# A nanobody against a Flavobacterium NTF2 family protein

A lysine on one helix of the target, a nuclear transport factor 2 family protein from Flavobacterium, meets two loops of the starting nanobody. It pairs its charge with CDR1 while hydrophobic side chains from CDR3 lie against it.

Target sequence: MTPSEKIIHQLYTSIANGAISEMESCYSPNVKFHDPIFGTLKGMEVPKMWKMLIEKSKENLAIEYTIIKSNTYKGTAQWTAIYTFGKNKRQIKNIIKSEFHFKDGLIIKQNDDFNIWNWAKQAFGFSGFLFGWTGYMQKKIHDKAKFSLKNYKEAV

Starting nanobody: EVQLAESGGGLVEPGGSLRLSCAASGRTEDIVVMGWGRQAPGKQRELVATILGDGTTAYVDSVKGRFTISRDNAKNTVYLQMNSLKPEDTAVYYCNAIDISSGLDISDSWGQGTQVTVSS

Co-folded model of the target and the binder:
């Protein structure tokens, strides 16, 4: 595997296994991250987000991925996260396309993209099917995700 | 936690009307969606009408034009006005609320149900 492929491999496997130190070592301290739920996160917010998500999906997270292309500076992958979400234990199968930028063997930028409506349908059931395309529901999901991250208390 | 209390069910002749009410209590500020589902004997529960906090509504086709969902945000109460009732509308009607609490916990709450019987 190339150095960039090793970083992508380490990121997804460390998240799947809950290996926090290995996940954190993938990221630059100055990383910029974006996805449809959290919006833009920077620096230490990124590993904090993964810690929170790992904790909530404990023992119920499966990740499959394929590296599409990579070089020293950029990489793309498609990955599937399969997990249980919420108090009602709804099953989520989320298909995500990730775009990475690398510098000095670290991720400096990560853009994840997925269908927010399809995610909402799984997370909210039929109501997500009816309303998951609406700006109101997407804003509620985003605001709660940001609030949850802000108030997440990391283990020391 | 959200608690839901339904009322307004009963027996009605075909073509008649009923109005269901559901009062939400507890952590009502976290509610994103309220609605009504129904479960006929031997069938799975289905949502029939839903309403968002901004007033956006949706209905299943079988009740469009006959049922109207409305919400009083100050009272955290939703109503289902059911007109032109048919025997196939016979079911237990359940109030539903979906909330997102801190920590991205999505909860799906249902009331105890109210019987609606439409018989000739």
């Amino acid at each position: 595997m190339t150095p960039s492929e090793k970083i992508i491999h380490q990121l997804y496997t460390s998240i799947a296994n809950g290996a926090i130190s290995e996940m954190e070592s993938c990221y630059s301290p100055n990383v910029k991250f974006h996805d449809p739920i959290f919006g833009t996160l920077k620096g230490m917010e990124v590993p904090k987000m993964w810690k929170m998500l790992i904790e909530k999906s404990k023992e119920n997270l499966a990740i499959e991925y394929t590296i599409i292309k990579s070089n020293t500076y950029k990489g793309t992958a498609q990955w599937t996260a399969i997990y249980t979400f919420g108090k009602n234990k709804r099953q989520i199968k989320n298909i995500i396309k990730s775009e990475f930028h690398f510098k000095d063997g670290l991720i400096i930028k990560q853009n994840d993209d997925f269908n927010i409506w399809n995610w909402a349908k799984q997370a909210f059931g039929f109501s997500g099917f009816l309303f998951g395309w609406t700006g109101y529901m997407q804003k509620k999901i985003h605001d709660k995700a940001k609030f949850s991250l802000k108030n997440y208390k990391e283990a020391v | 936690e959200v608690q839901l209390a339904e009322s307004g069910g009963g027996l009605v002749e075909p073509g008649g009307s009923l109005r269901l009410s559901c009062a939400a209590s507890g952590r009502t500020e976290d509610i994103v969606v309220m609605g009504w589902g129904r479960q006929a004997p031997g069938k799975q529960r289905e949502l029939v009408a839903t309403i968002l906090g901004d007033g956006t509504t949706a209905y299943v086709d079988s009740v469009k034009g006959r049922f109207t969902i409305s919400r009083d945000n100050a009272k955290n109460t939703v109503y289902l006005q059911m007109n032109s009732l048919k025997p196939e509308d016979t079911a237990v009607y359940y109030c539903n609320a979906i909330d997102i609490s801190s920590g991205l916990d999505i909860s799906d709450s249902w009331g105890q149900g109210t019987q609606v019987t439409v018989s000739s």

That residue is target Lys144, with numbering sequential along each chain rather than by an antibody scheme. All structures and outcomes here come from computational prediction, not measurement. Each candidate is made from, and compared with, the best design so far, called the template.

## CDR3 and the target helices

The binder bearing L104D is predicted to engage the target less tightly than the template, here the starting design. Binder Leu104 rests against target Phe85, Lys144 and Ala145, and its backbone hydrogen-bonds to Ser148. The aspartate variant cannot be placed reliably, but burying a charge among these largely nonpolar contacts is plausibly costly.

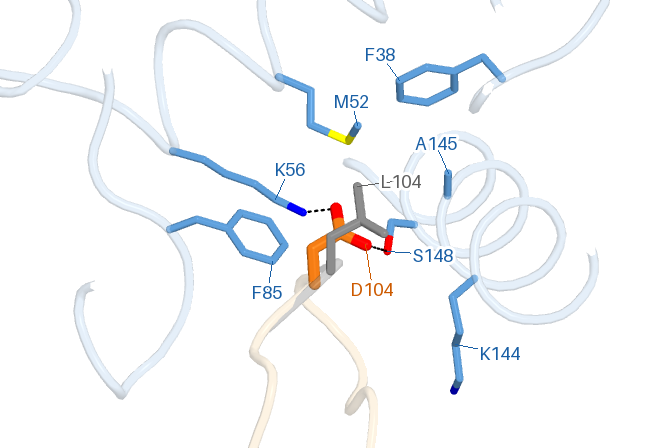
L104D near target Phe85, Lys144 and Ala145, with the old side chain gray, the new one orange and target residues blue. Dashes in these pictures mark polar contacts in a single prediction; the discussion ignores those that don't recur across predictions.

Against the template, the L104Q variant loses on predicted affinity. Its binding geometry is also uncertain. Glutamine is polar but neutral, so the trouble probably extends beyond charge to the loss of leucine's hydrophobic surface. Leu104 stays.

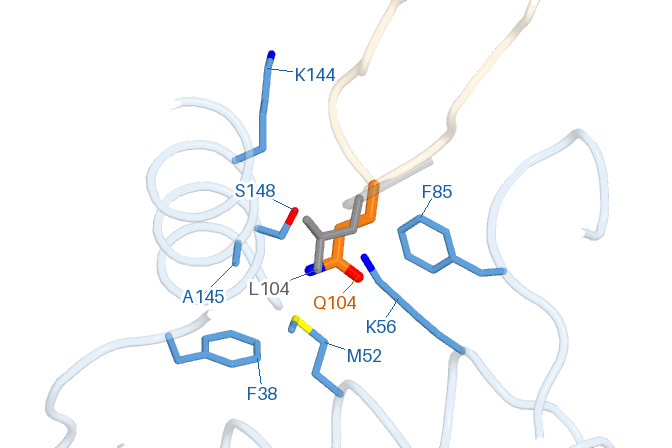
L104Q beside target Phe85, Lys144, Ala145 and Ser148.

In the presence of G103Y, modelled binding appears enhanced. Binder Gly103 offers only backbone hydrogen bonds, to target Lys56 and Ser148. Tyrosine keeps the bond to Ser148 and settles against target Met52, Lys56 and Tyr152. Covering this surface seems to outweigh the contacts that neighbouring binder residues lose with target Phe147 and Lys87. G103Y enters the template.

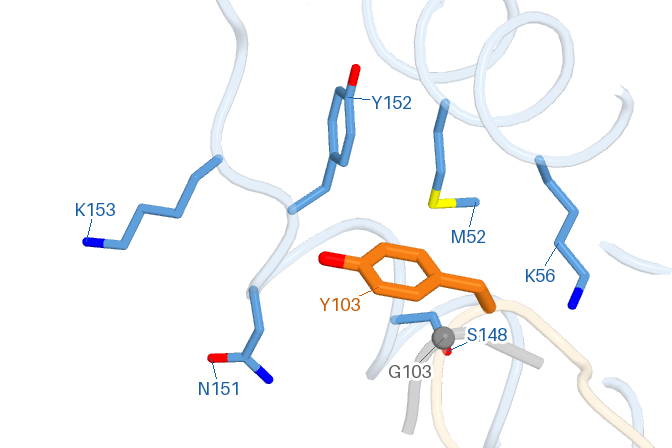
G103Y among target Met52, Lys56, Ser148 and Tyr152.

## The CDR3 flank and CDR2

The binder bearing S107T is expected to engage the target about as tightly as the template does. Serine and threonine alike only graze target Lys87, so the added methyl group apparently has little to touch. The template is unchanged.

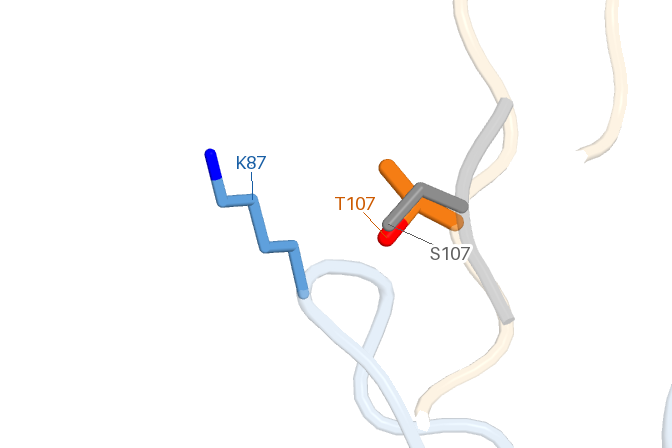
S107T next to target Lys87.

Against the template, the candidate combining L52Y and S107R roughly ties on computed affinity. In CDR2, Leu52 contacts target Phe131 and Tyr136; tyrosine adds Thr134, Met137 and a hydrogen bond to the Gly132 backbone. Meanwhile, binder Arg107 brings its positive charge up against target Lys87, and binder Tyr103 loses target Met52 and Tyr152. Gains and penalties may cancel, although this pair cannot separate them. Neither mutation is kept.

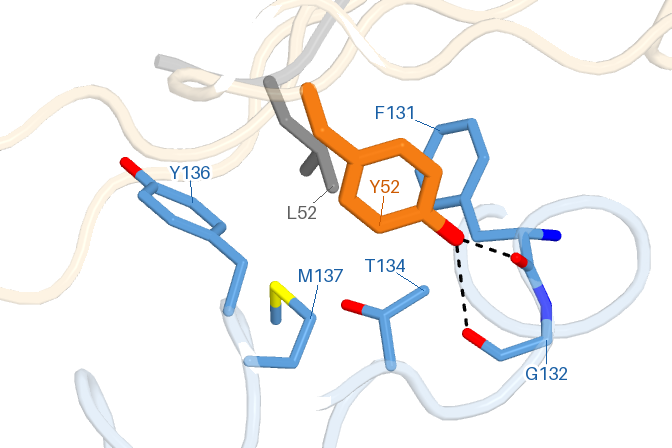
L52Y with target Phe131, Gly132, Thr134, Tyr136 and Met137.

With T56R present, predicted binding is enhanced. Binder Thr56 touches target Phe131, whereas the longer arginine reaches Thr134 in the adjoining loop. Binder Thr50, Leu52 and Ile100 also gain contacts, with target Leu130, Thr134 and Lys140 respectively. Arg56 forms no salt bridge, so the benefit may come from reach and better seating rather than charge. T56R joins the template.

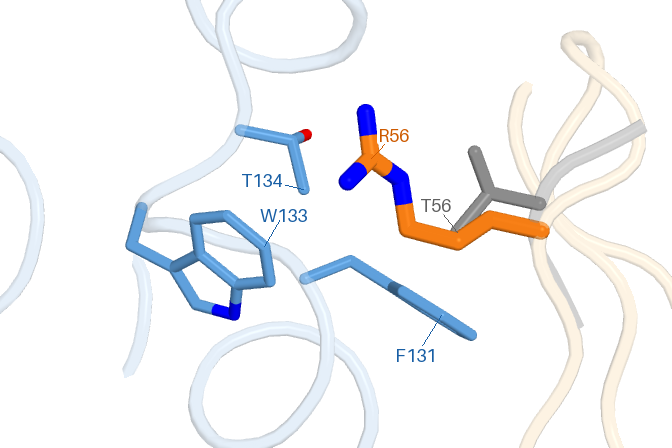
T56R near target Phe131, Trp133 and Thr134.

The binder bearing L52Y as its only new mutation is predicted to engage the target far less tightly than this template does. Tyrosine now trades target Phe131 for Met137, and binder Arg56 and Thr50 lose their recently gained contacts. Binder Arg27 also comes close to the like-charged target Lys87. The ring may compete with Arg56 for room around target Thr134, which would explain why it is tolerated in the earlier candidate with Thr56. Leu52 stays.

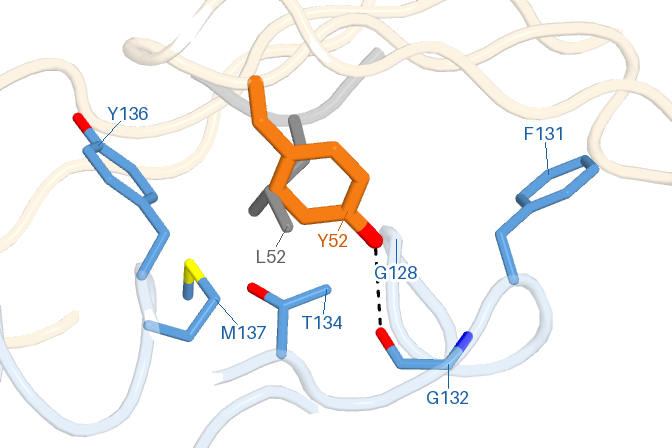
L52Y alongside target Phe131, Thr134, Tyr136 and Met137.

## The central stretch of CDR3

Against the template, the D105F variant loses heavily on predicted affinity. Binder Asp105 forms a salt bridge with target Lys56 and leans on Lys87; phenylalanine retains only the latter contact. Binder Ser102 also lets go of target Phe147 and Ser148. In this template, the charge pair may help hold the loop in place, and the aspartate is retained.

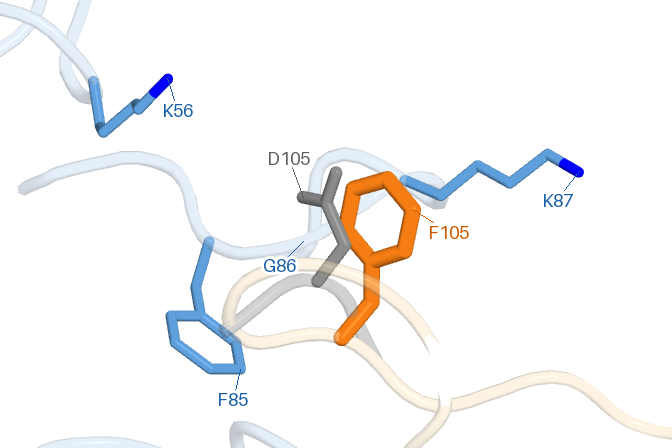
D105F beside target Lys56, Phe85, Gly86 and Lys87.

In the presence of S102N and S107T, computed binding appears enhanced. Binder Asn102 keeps serine's contact with target Phe147 but not its backbone hydrogen bond to Ser148, while position 107 still only brushes target Lys87 and Asn88. Binder Tyr103 gains packing against target Met52, Lys56 and Ser148, although it and Leu104 each give up a backbone hydrogen bond. The earlier tie for S107T hints that Asn102 drives this resettling, but neither mutation is tested alone on this template. Both are carried forward.

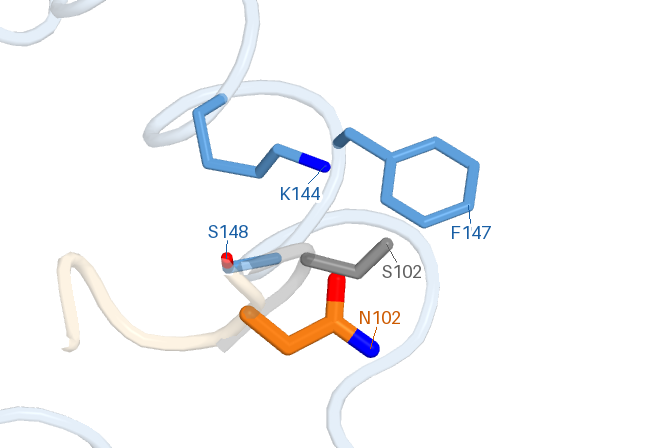
S102N near target Lys144, Phe147 and Ser148.

The binder bearing I100W is expected to engage the target much less tightly than the template does. Binder Ile100 fits against target Ile141 and Lys144, and tryptophan extends to Phe124 and Lys140 as well. However, binder Tyr103 shifts from target Met52 and Lys56 toward Ile37, Phe38 and Trp119. The bulky indole seems to win its own contacts at the expense of the loop's overall fit, and it is not adopted.

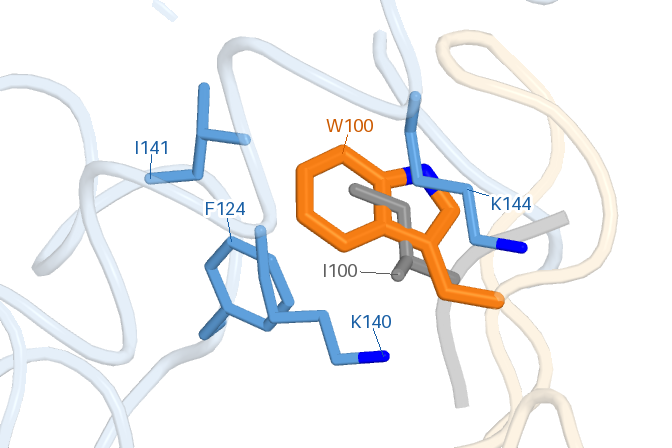
I100W among target Phe124, Lys140, Ile141 and Lys144.

Against the template, the variant with L104V and I106F loses by a wide margin on modelled affinity. Binder Leu104 spans target Phe85, Trp119, Lys144 and Ala145, of which the shorter valine reaches only Ala145. At binder position 106, phenylalanine keeps target Phe124, exchanges Ala123 for Phe85 and loses a backbone hydrogen bond to Asn88. Poorer filling at 104 would fit the earlier leucine replacements, but either mutation could be responsible. Both are dropped.

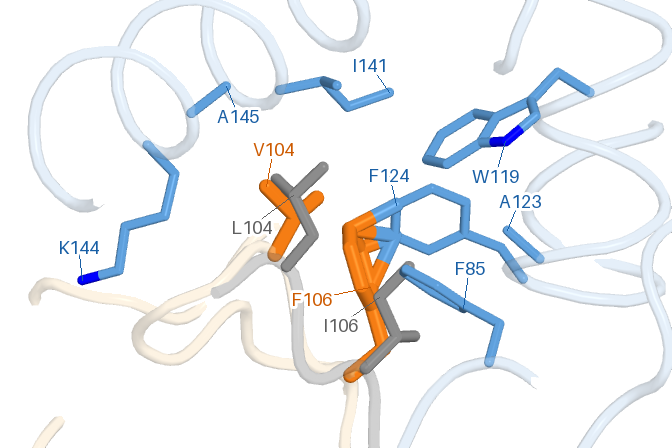
L104V and I106F with target Phe85, Trp119, Phe124 and Ala145.

## CDR2 around target Phe131

With R56I present, predicted binding is diminished. The binder's isoleucine gives up arginine's contact with target Thr134 and touches Phe131 instead, as the original threonine does. Both shorter, beta-branched residues thus trail arginine, supporting the idea that reach matters here. Arg56 stays.

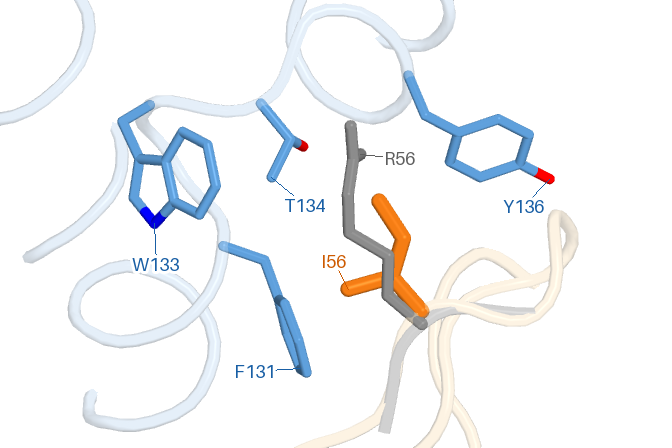
R56I near target Phe131, Trp133, Thr134 and Tyr136.

The binder bearing T50P is predicted to hold the target about as tightly as the template does. Threonine and proline both lie against target Phe131, suggesting that a compact side chain suffices and the hydroxyl contributes little. The template keeps Thr50.

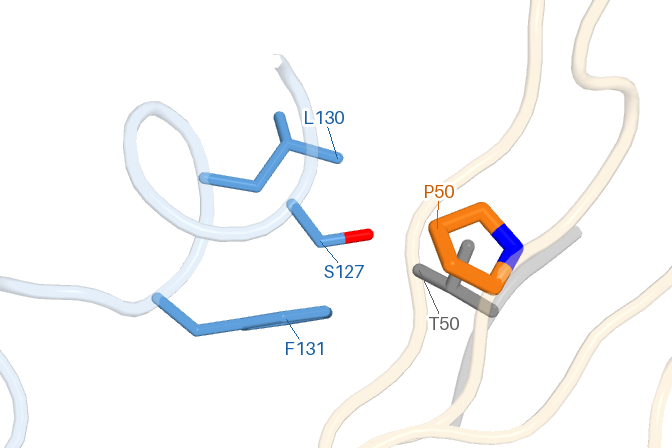
T50P beside target Ser127, Leu130 and Phe131.

## CDR3 and the rim of the interface

Against the template, the candidate pairing I98F with Y103I falls far behind on computed affinity. Binder Ile98 sits against target Phe124, whereas the larger phenylalanine merely skims Phe124 and Ser127. Binder Ile103 leaves tyrosine's partners for target Ile37, Ile141 and Ala145, and binder Leu104 loses target Trp119, Lys144 and Ala145. The loop appears to rearrange, with Ile103 intruding on leucine's place, though the loss cannot be assigned to one mutation. Neither is kept.

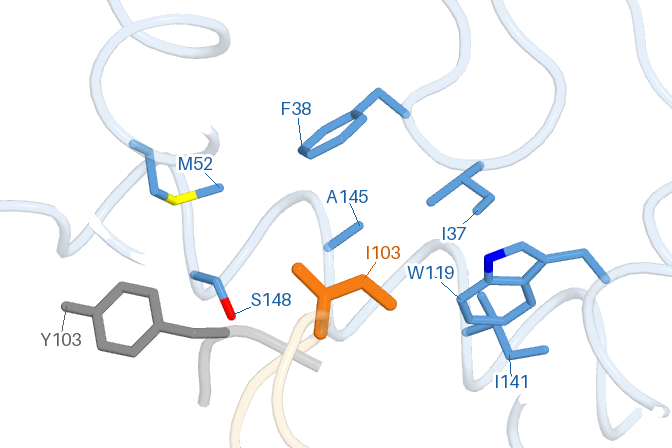
Y103I among target Ile37, Met52, Ile141, Ala145 and Ser148.

In the presence of T57V and D105W, modelled binding appears essentially unaffected. Binder position 57, in CDR2, makes only glancing contact with target Phe131 either way. Binder Asp105 now touches target Gly86 and Lys87 and hydrogen-bonds to the Lys87 backbone; tryptophan keeps just Gly86. This template already lacks the salt bridge to target Lys56, which may explain the contrast with D105F, although compensation by Val57 is also possible. The template is unchanged.

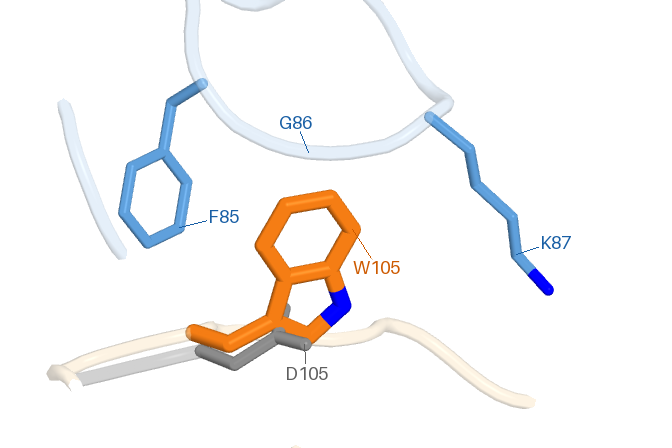
D105W next to target Phe85, Gly86 and Lys87.

## The whole interface

The best design carries T56R, S102N, G103Y and S107T. It is predicted to bind far better than the starting nanobody, and its interface is modelled with confidence.

Final nanobody: EVQLAESGGGLVEPGGSLRLSCAASGRTEDIVVMGWGRQAPGKQRELVATILGDGRTAYVDSVKGRFTISRDNAKNTVYLQMNSLKPEDTAVYYCNAIDISNYLDITDSWGQGTQVTVSS

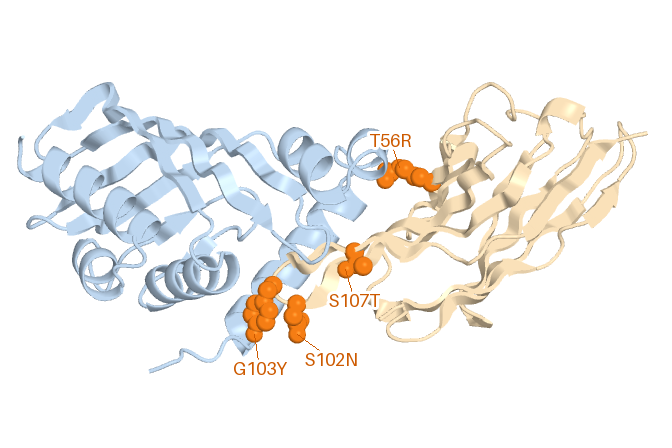
The final complex, with the target pale blue, the binder pale orange and the side chains changed by T56R, S102N, G103Y and S107T as orange spheres.

The predictions favor a CDR3 that lays medium-sized aliphatic side chains, Ile98, Ile100, Leu104 and Ile106, across target Phe85, Trp119, Phe124, Ile141 and Lys144. Binder position 103 benefits from a tyrosine reaching toward target Met52 and Tyr152, best accompanied by the Asn102 and Thr107 pair. In CDR2, they favor leucine at 52 against target Phe131, the long arginine at 56 against Thr134 and a compact residue at 50. Around this core, binder Glu1, Asp30 and Asp108 pair with target Lys87, Lys144 and Arg90, although no candidate tests their importance.

The predictions argue against polar residues at binder position 104, tryptophan at 100, tyrosine at 52 alongside Arg56, and replacing Asp105 while it pairs with target Lys56. Added bulk seems to pay where it covers free target surface and leaves the neighbouring hydrophobic side chains seated.